# Comparing minibinder variants against archaeal histone HAN1

The target is archaeal histone HAN1 subunit A.

Target sequence: MPILPVAPVSRLIREAGAKRVSESARDELAAILESYGLEVAQEAVGWANHAKRKTVKAEDIREAVKRIKPPRSGD

Starting binder: SDEETERIVAEIRRLIESLPPKDRRILEAMIDLARETRAWARRLGEPEAAIIGRVIAVGALERARRLVEERRRAQ

Structure prediction before any mutation:
């Protein structure tokens, strides 16, 4: 069962240019965001712990993204 | 914490004031997703979902910063 709320996922797809959003499309994107978000979150917690902080800061998340996903290819 | 995410959201809202309406709408949709994910996490007792919301907010912040920089260079 997805953790992310599906209504704002649908809105994001519409604002990206979609005229209509199927239930399966919204659910699939939500699942991808959950999977990626958890992966990033786990790494970011490690960065905060290493710095002896209890709060996960934006800098921890930026560093986590770099470690999981190298600079965007094709960009 | 809620405070870090709200600091991120506040910075995004400042940055997008100078952007075209389409970019503003997309970034507002990302903010909604981040906040709704956090609210959902509190209702479900799922701390991972709250962190996913912050990951989304950080992504939105980085996108907002990039777009503002690109507009400034074009002027």
């Amino acid at each position: 069962m997805p953790i992310l709320p599906v209504a704002p996922v649908s809105r994001l797809i519409r604002e990206a240019g979609a005229k209509r959003v199927s239930e399966s499309a919204r659910d699939e994107l939500a699942a991808i965001l959950e999977s990626y978000g958890l992966e990033v979150a786990q790494e970011a917690v490690g960065w905060a712990n290493h710095a002896k902080r209890k709060t996960v800061k934006a800098e921890d998340i930026r560093e986590a993204v770099k470690r999981i996903k190298p600079p965007r290819s094709g960009d | 914490s809620d405070e870090e995410t709200e600091r991120i959201v506040a910075e995004i809202r400042r940055l997008i004031e100078s952007l075209p309406p389409k970019d503003r709408r997309i970034l507002e949709a990302m903010i909604d997703l981040a906040r709704e994910t956090r609210a959902w996490a509190r209702r479900l007792g799922e701390p991972e979902a709250a962190i996913i919301g912050r990951v989304i907010a950080v992504g939105a912040l980085e996108r907002a910063r990039r777009l503002v920089e690109e507009r400034r260079r074009a002027q």

Every structure and outcome here is a computed prediction, not an experimental measurement.

## 1. V58->E

Against the starting design, V58->E is predicted to bind worse. Binder V58, in helix 3, rests against target A58 and I61, and with glutamate there the candidate cannot be placed reliably on the target. The likely problem is a charged group facing two nonpolar side chains that cannot compensate for the water it loses. Valine stays.

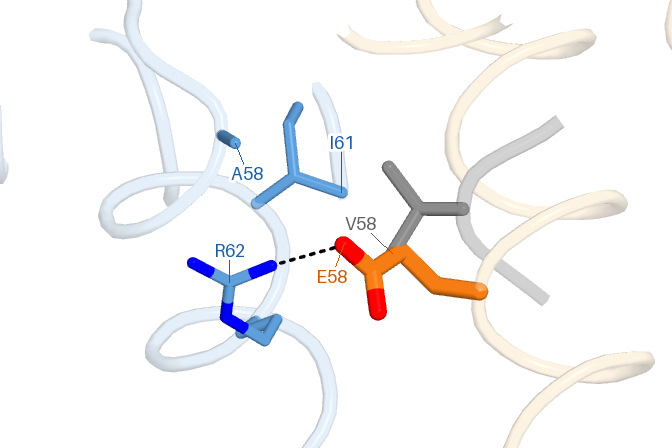
V58->E beside target A58, I61 and R62, with the old side chain in gray, the new one in orange and target residues in blue. Each close-up shows one of several predicted models, with close polar atoms joined by dashes; a bond that most other predictions lack is treated as absent in the text.

## 2. I26->N + R66->G

The prediction classes I26->N + R66->G as affinity-reducing. Binder I26, in helix 2, lies against target E15, while binder R66, in helix 3, has no consistent partner. The candidate has no dependable binding mode. Asparagine gives up nonpolar surface and glycine tends to loosen helices, so either swap could be responsible. Neither is kept.

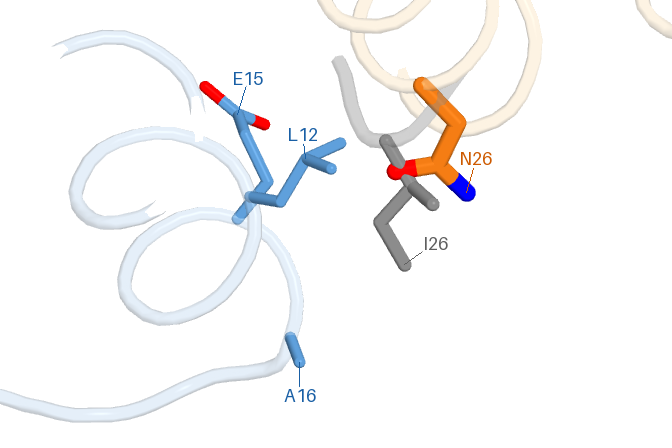
I26->N with target L12, E15 and A16.

## 3. R25->P + A49->E

With R25->P + A49->E in place, modelled binding is weaker than for the best design so far. Binder R25 (helix 2) originally forms a salt bridge with target E15, and binder A49 (helix 3) touches target I3. Their replacements cannot be located with confidence. Proline may distort the helix, and glutamate may be unwelcome beside isoleucine. Both swaps are dropped.

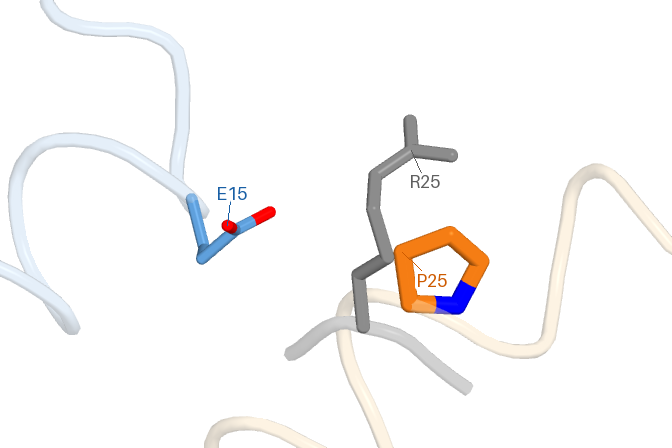
R25->P near target E15, with the variant laid onto the earlier design's pose.

## 4. A29->L + R54->D

Candidate A29->L + R54->D shows a predicted loss in affinity. Binder A29, in helix 2, fits against target R11 and L12. Binder R54, in helix 3, hydrogen-bonds to the backbone of target V56 and leans on target I61. No convincing complex emerges after the swaps. Leucine may crowd the alanine site, while aspartate is short and cannot donate arginine's hydrogen bond. Both original residues stay.

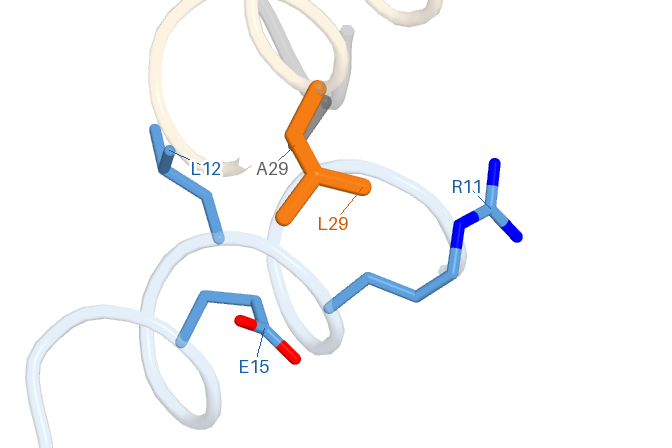
A29->L facing target R11, L12 and E15.

## 5. R25->Y + W40->Y

Introducing R25->Y + W40->Y decreases the computed affinity. Before the swaps, binder R25 pairs with target E15, and binder W40, also in helix 2, covers target I3 and P5 while hydrogen-bonding to the I3 backbone. The new arrangement is too uncertain to show what either tyrosine does, so the cause remains open. The pair is set aside.

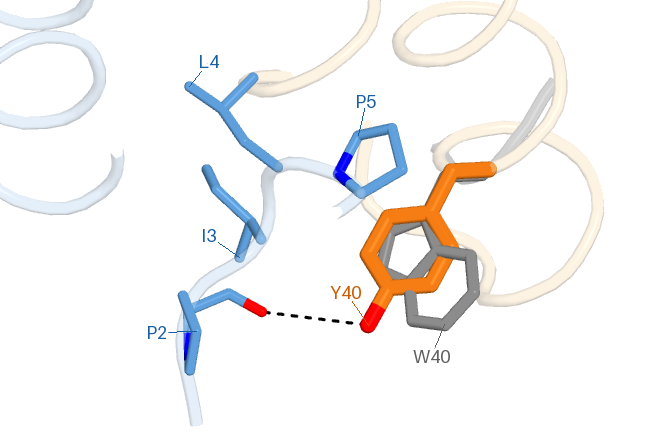
W40->Y alongside target P2, I3, L4 and P5.

## 6. V58->M

Computationally, the binder carrying V58->M binds less favorably than the best design so far. Valine's fit against target A58 and I61 again gives way to an uncertain placement. Since glutamate and methionine both lose here, nonpolar character alone seems insufficient, and the site may need a compact side chain. The starting design still stands.

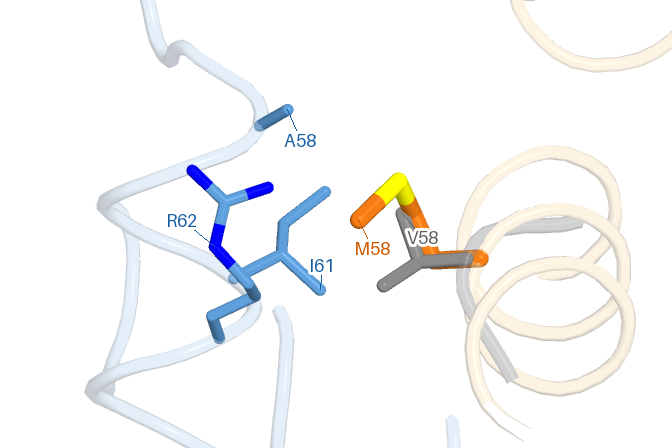
V58->M next to target A58, I61 and R62.

## 7. D32->Q + A49->L

Compared with the best design so far, D32->Q + A49->L is predicted to bind better. In helix 2, binder D32 makes a salt bridge with target R11, whereas Q32 hydrogen-bonds to that arginine and also reaches target P8. Binder L49 meets target I3, as alanine does.

Glutamine's extra length and leucine's larger nonpolar surface could each help, but this candidate cannot separate them. Both swaps are carried forward.

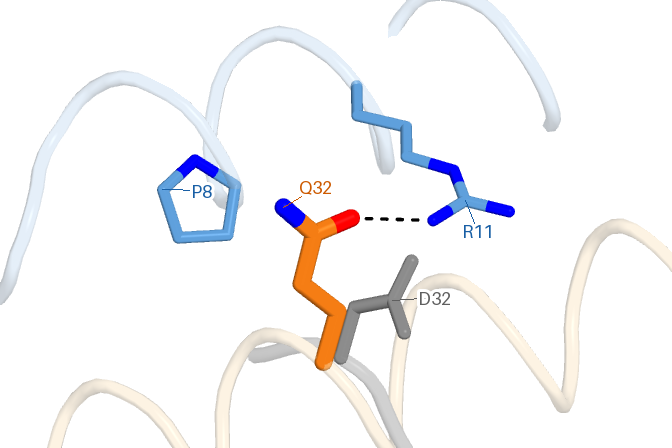
D32->Q with target P8 and R11.

## 8. E4->D

In the prediction, E4->D counts as affinity-reducing. Binder E4, in helix 1, lies along target K57 and hydrogen-bonds to the backbone of target A58, while D4 only grazes A58. Elsewhere, binder Q32 gains packing against target R11, and binder L33 loses touch with target P5. The charge is unchanged, so aspartate is probably just too short. Glutamate stays.

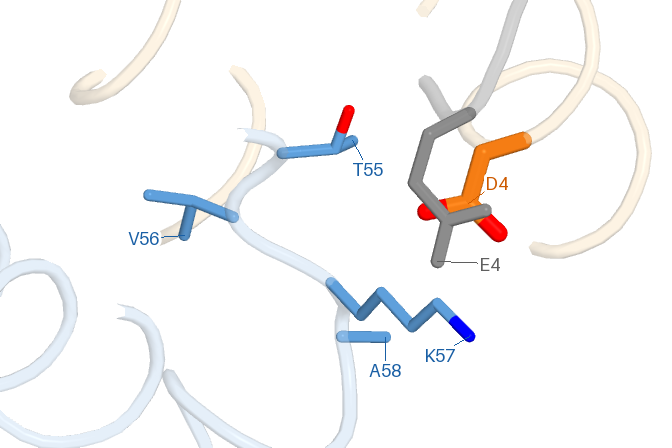
E4->D beside target T55, V56, K57 and A58.

## 9. I51->L

With I51->L in place, predicted binding is much stronger than for the best design so far. This helix 3 position touches target A41 and V56 both before and after, and binder I8, in helix 1, gains a contact with target A58.

These contacts don't fully explain so large a gain. Leucine branches farther from the backbone and generally suits helices better than isoleucine, so it may let the binder seat more comfortably. L51 joins Q32 and L49 in the design.

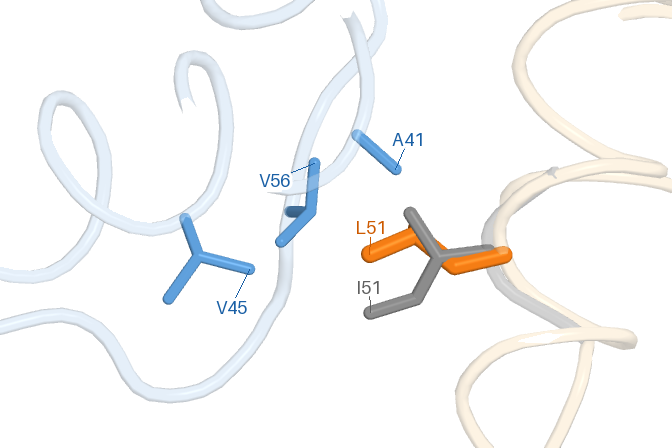
I51->L facing target A41, V45 and V56.

## 10. R25->Y + I52->T

Candidate R25->Y + I52->T gives a large loss in computed affinity. Binder Y25 still touches target E15, without the salt bridge. In helix 3, binder I52 spans target G37 and L38, but T52 reaches only G37. Glycine leaves an open spot on a helix surface, which the smaller, more polar threonine may cover poorly. Tyrosine could also contribute, and neither swap is kept.

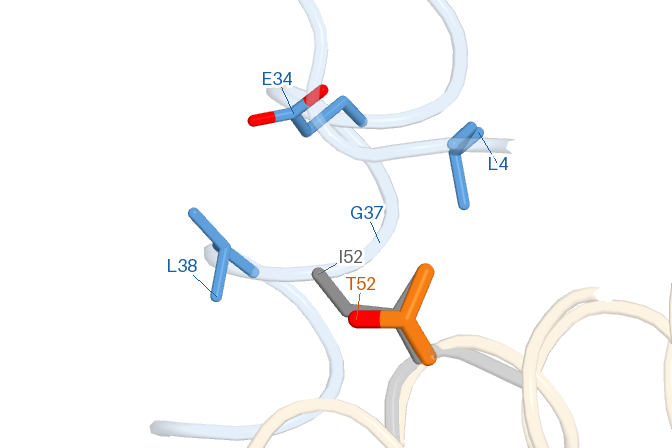
I52->T among target L4, E34, G37 and L38.

## 11. W40->E

Introducing W40->E leaves the predicted affinity about the same. Binder W40 donates a hydrogen bond to the backbone of target I3, whereas E40 hardly reaches that residue. Tolerance of such a drastic swap suggests that this contact, on a loop near the target's N-terminus, adds little overall. With no gain to carry forward, W40 stays.

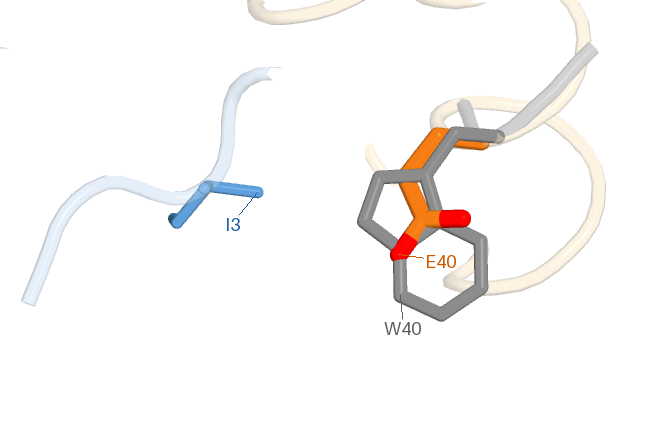
W40->E next to target I3.

## 12. W40->F + I52->L

Computationally, W40->F + I52->L binds far less favorably than the best design so far. Binder F40 rests on target I3 without the hydrogen bond. Binder L52 keeps target G37 and L38 and adds target L4 and E34, while binder L33 loses target V9.

Since position 40 tolerates glutamate, suspicion leans toward L52, whose shape may shift the neighboring packing, though it is not tested alone. Touching more residues need not mean a better fit. Both swaps are dropped.

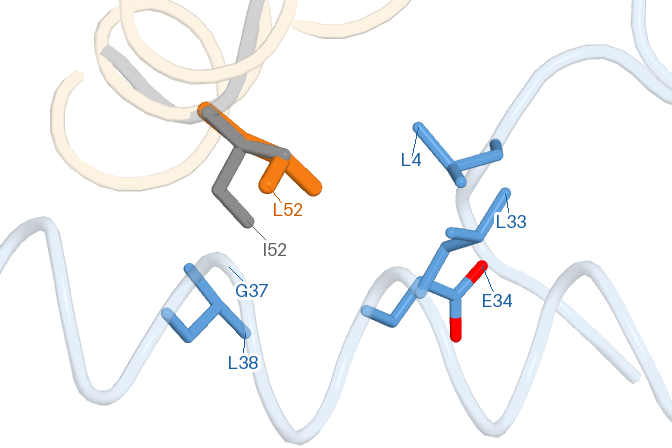
I52->L with target L4, L33, E34, G37 and L38.

## 13. I26->L + E36->L

Set against the best design so far, I26->L + E36->L is predicted to bind far worse. Binder L26 keeps the contact with target E15 and adds target A16. Farther along helix 2, binder E36 lies across target P5 and P8, but L36 retains only P8. Losing the P5 contact may matter, as may the altered branching at binder position 26. The pair is not kept.

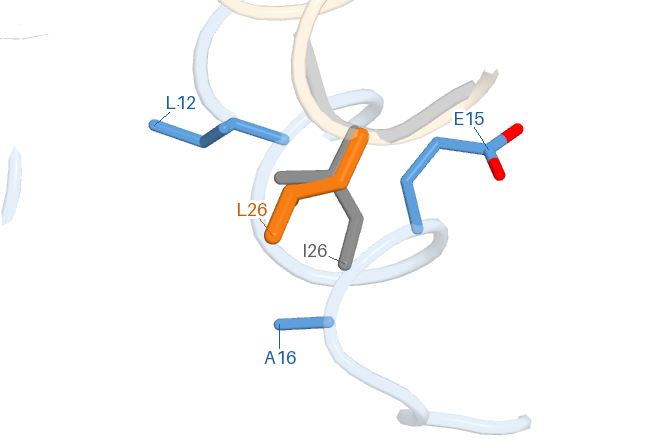
I26->L beside target L12, E15 and A16.

## 14. I26->L + E36->K

The prediction classes I26->L + E36->K as strongly affinity-reducing. The complex is too uncertain to tell whether binder position 26 still meets target E15, or position 36 target P5 and P8. Reversing the charge may be harmful, but this candidate shares L26 with the previous one, so that swap could underlie both losses. I26 and E36 stay.

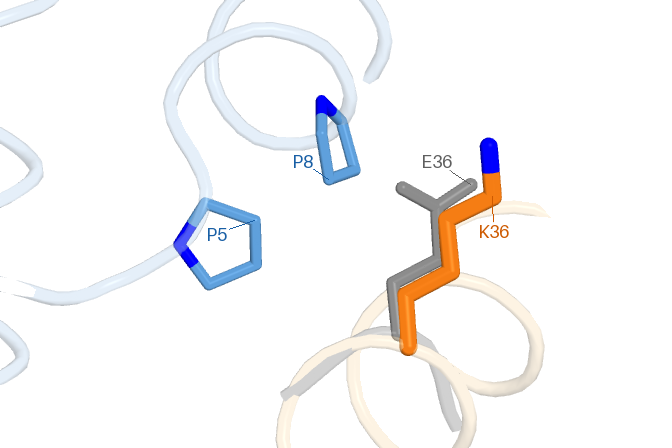
E36->K near target P5 and P8, with the variant superimposed on the earlier design's pose.

## 15. E62->D

With E62->D in place, binding is expected to be weaker than for the best design so far. Binder E62, in helix 3, lies against target R62 and forms a salt bridge with it. D62 makes no lasting contact with the target. As at binder position 4, the same charge on a shorter side chain appears to fall short of its partner. E62 is retained.

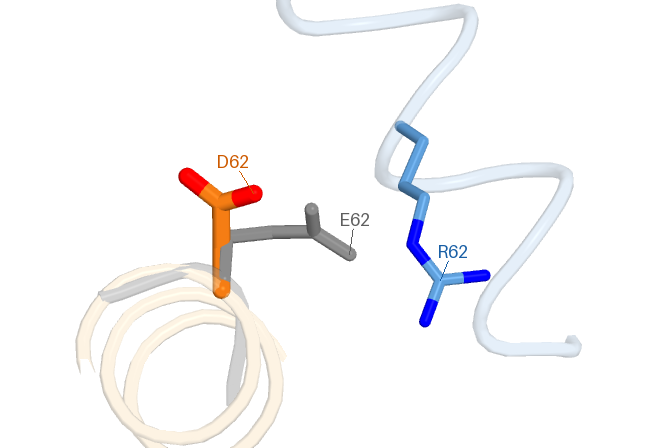
E62->D opposite target R62.

## 16. I8->W + L33->R

Candidate I8->W + L33->R shows a large predicted loss in affinity. Binder I8 touches target A58, and binder L33, in helix 2, nestles against target P8 and V9. After the swaps there is no trustworthy bound arrangement. Tryptophan may be too bulky for the first site, and arginine would bring charge into the nonpolar second one. Both are discarded.

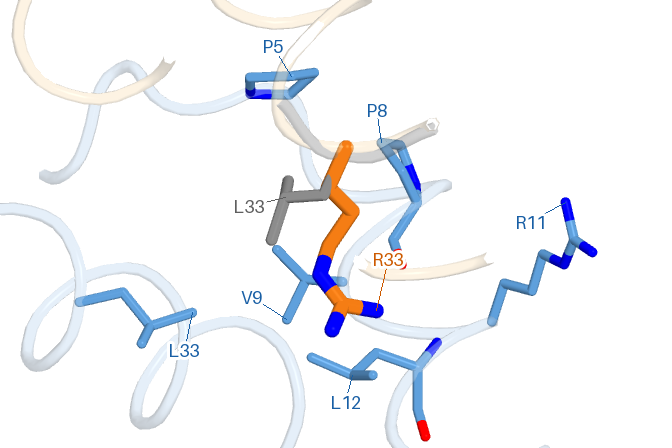
L33->R laid onto the earlier design's pose, with target P5, P8, V9, R11, L12 and L33.

## 17. I26->F + L51->A

Introducing I26->F + L51->A sharply decreases the modelled affinity. Binder F26 extends its contacts from target E15 to L12 and A16 as well. Binder A51 only brushes target A41, where leucine covers both A41 and V56. Elsewhere, binder M30 gains target L12, and binder W40 gains target P5 but loses its hydrogen bond to target I3.

An underfilled position 51 is a plausible cause, given its sensitivity in candidate 9, although F26 may share the blame. Neither swap is kept.

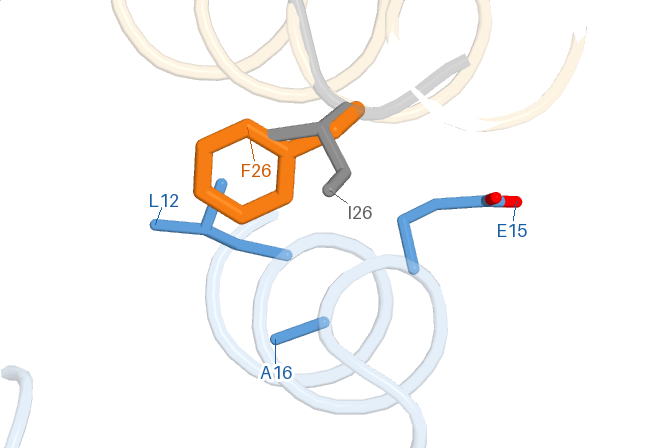
I26->F against target L12, E15 and A16.

## 18. I26->R + I52->Y

Computationally, the binder carrying I26->R + I52->Y compares very unfavorably with the best design so far. Binder I26 sits against target E15, and binder I52 against target G37 and L38, but the candidate cannot be positioned with any certainty. Tyrosine may be too large for the close approach over G37. Arginine could in principle pair with E15, yet no benefit shows in this combination. Both isoleucines stay.

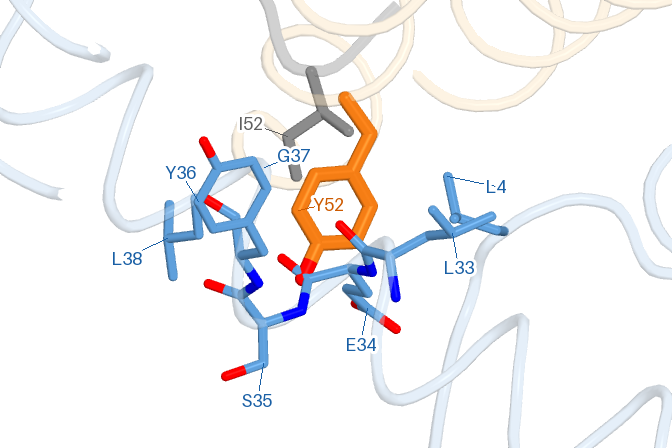
I52->Y overlaid on the earlier design's pose, with target L4 and the stretch from L33 to L38.

## 19. R25->N + E46->N

Against the best design so far, R25->N + E46->N is predicted to bind better. Binder N25 remains against target E15 but gives up the salt bridge. Binder position 46, in a loop, has no consistent target contact before or after.

The contacts don't explain the gain. Asparagine might suit the local backbone at either site, but neither swap is isolated. The E15 salt bridge is evidently dispensable in this combination, and both swaps are kept.

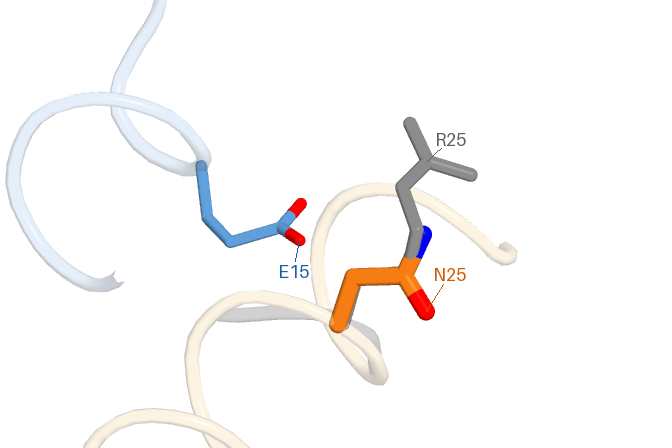
R25->N beside target E15.

## The resulting design and what this target wants

The best design overall carries R25->N + D32->Q + E46->N + A49->L + I51->L. It is predicted to bind far better than the start, with a confidently modelled interface.

Final binder: SDEETERIVAEIRRLIESLPPKDRNILEAMIQLARETRAWARRLGNPELALIGRVIAVGALERARRLVEERRRAQ

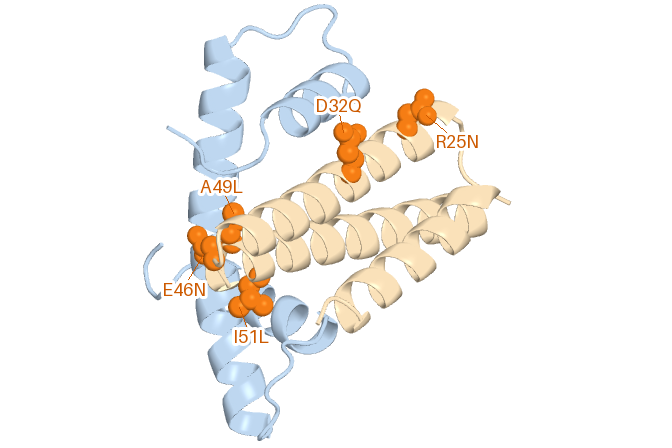
The whole final complex, with the target in pale blue, the binder in pale orange and side chains that differ from the start as orange spheres.

The predictions favor closely fitted aliphatic side chains along binder helix 3: L51 on target A41 and V56, I52 on target G37 and L38, V55 on target V40, A41 and I61, and V58 on target A58 and I61. Shape seems to matter as much as hydrophobicity. Leucine at 51 is the only swap that improves predicted binding when tested alone, compact valine beats both longer residues at 58, and every paired swap that replaces I52 fares far worse.

On helix 2, they favor keeping I26 against target E15, small A29 against target R11 and L12, and nonpolar L33 and long E36 over the patch around target P5 and P8. All of that evidence comes from paired swaps. Likewise, binder Q32 with L49, and N25 with N46, are supported only as pairs.

Among polar contacts, the predictions favor reach. Glutamate beats aspartate at binder position 4, which meets the backbone of target A58, and at position 62, which pairs with target R62. Binder R54 is also worth keeping for its bond to the target V56 backbone, on less direct evidence. The hydrogen bond from binder W40 and the salt bridge from binder R25 look optional.

The predictions argue against shortening those glutamates, putting charge against the target's nonpolar patches, or changing the size of well-fitted side chains. Proline and glycine within the binder's helices also appear only in losing candidates.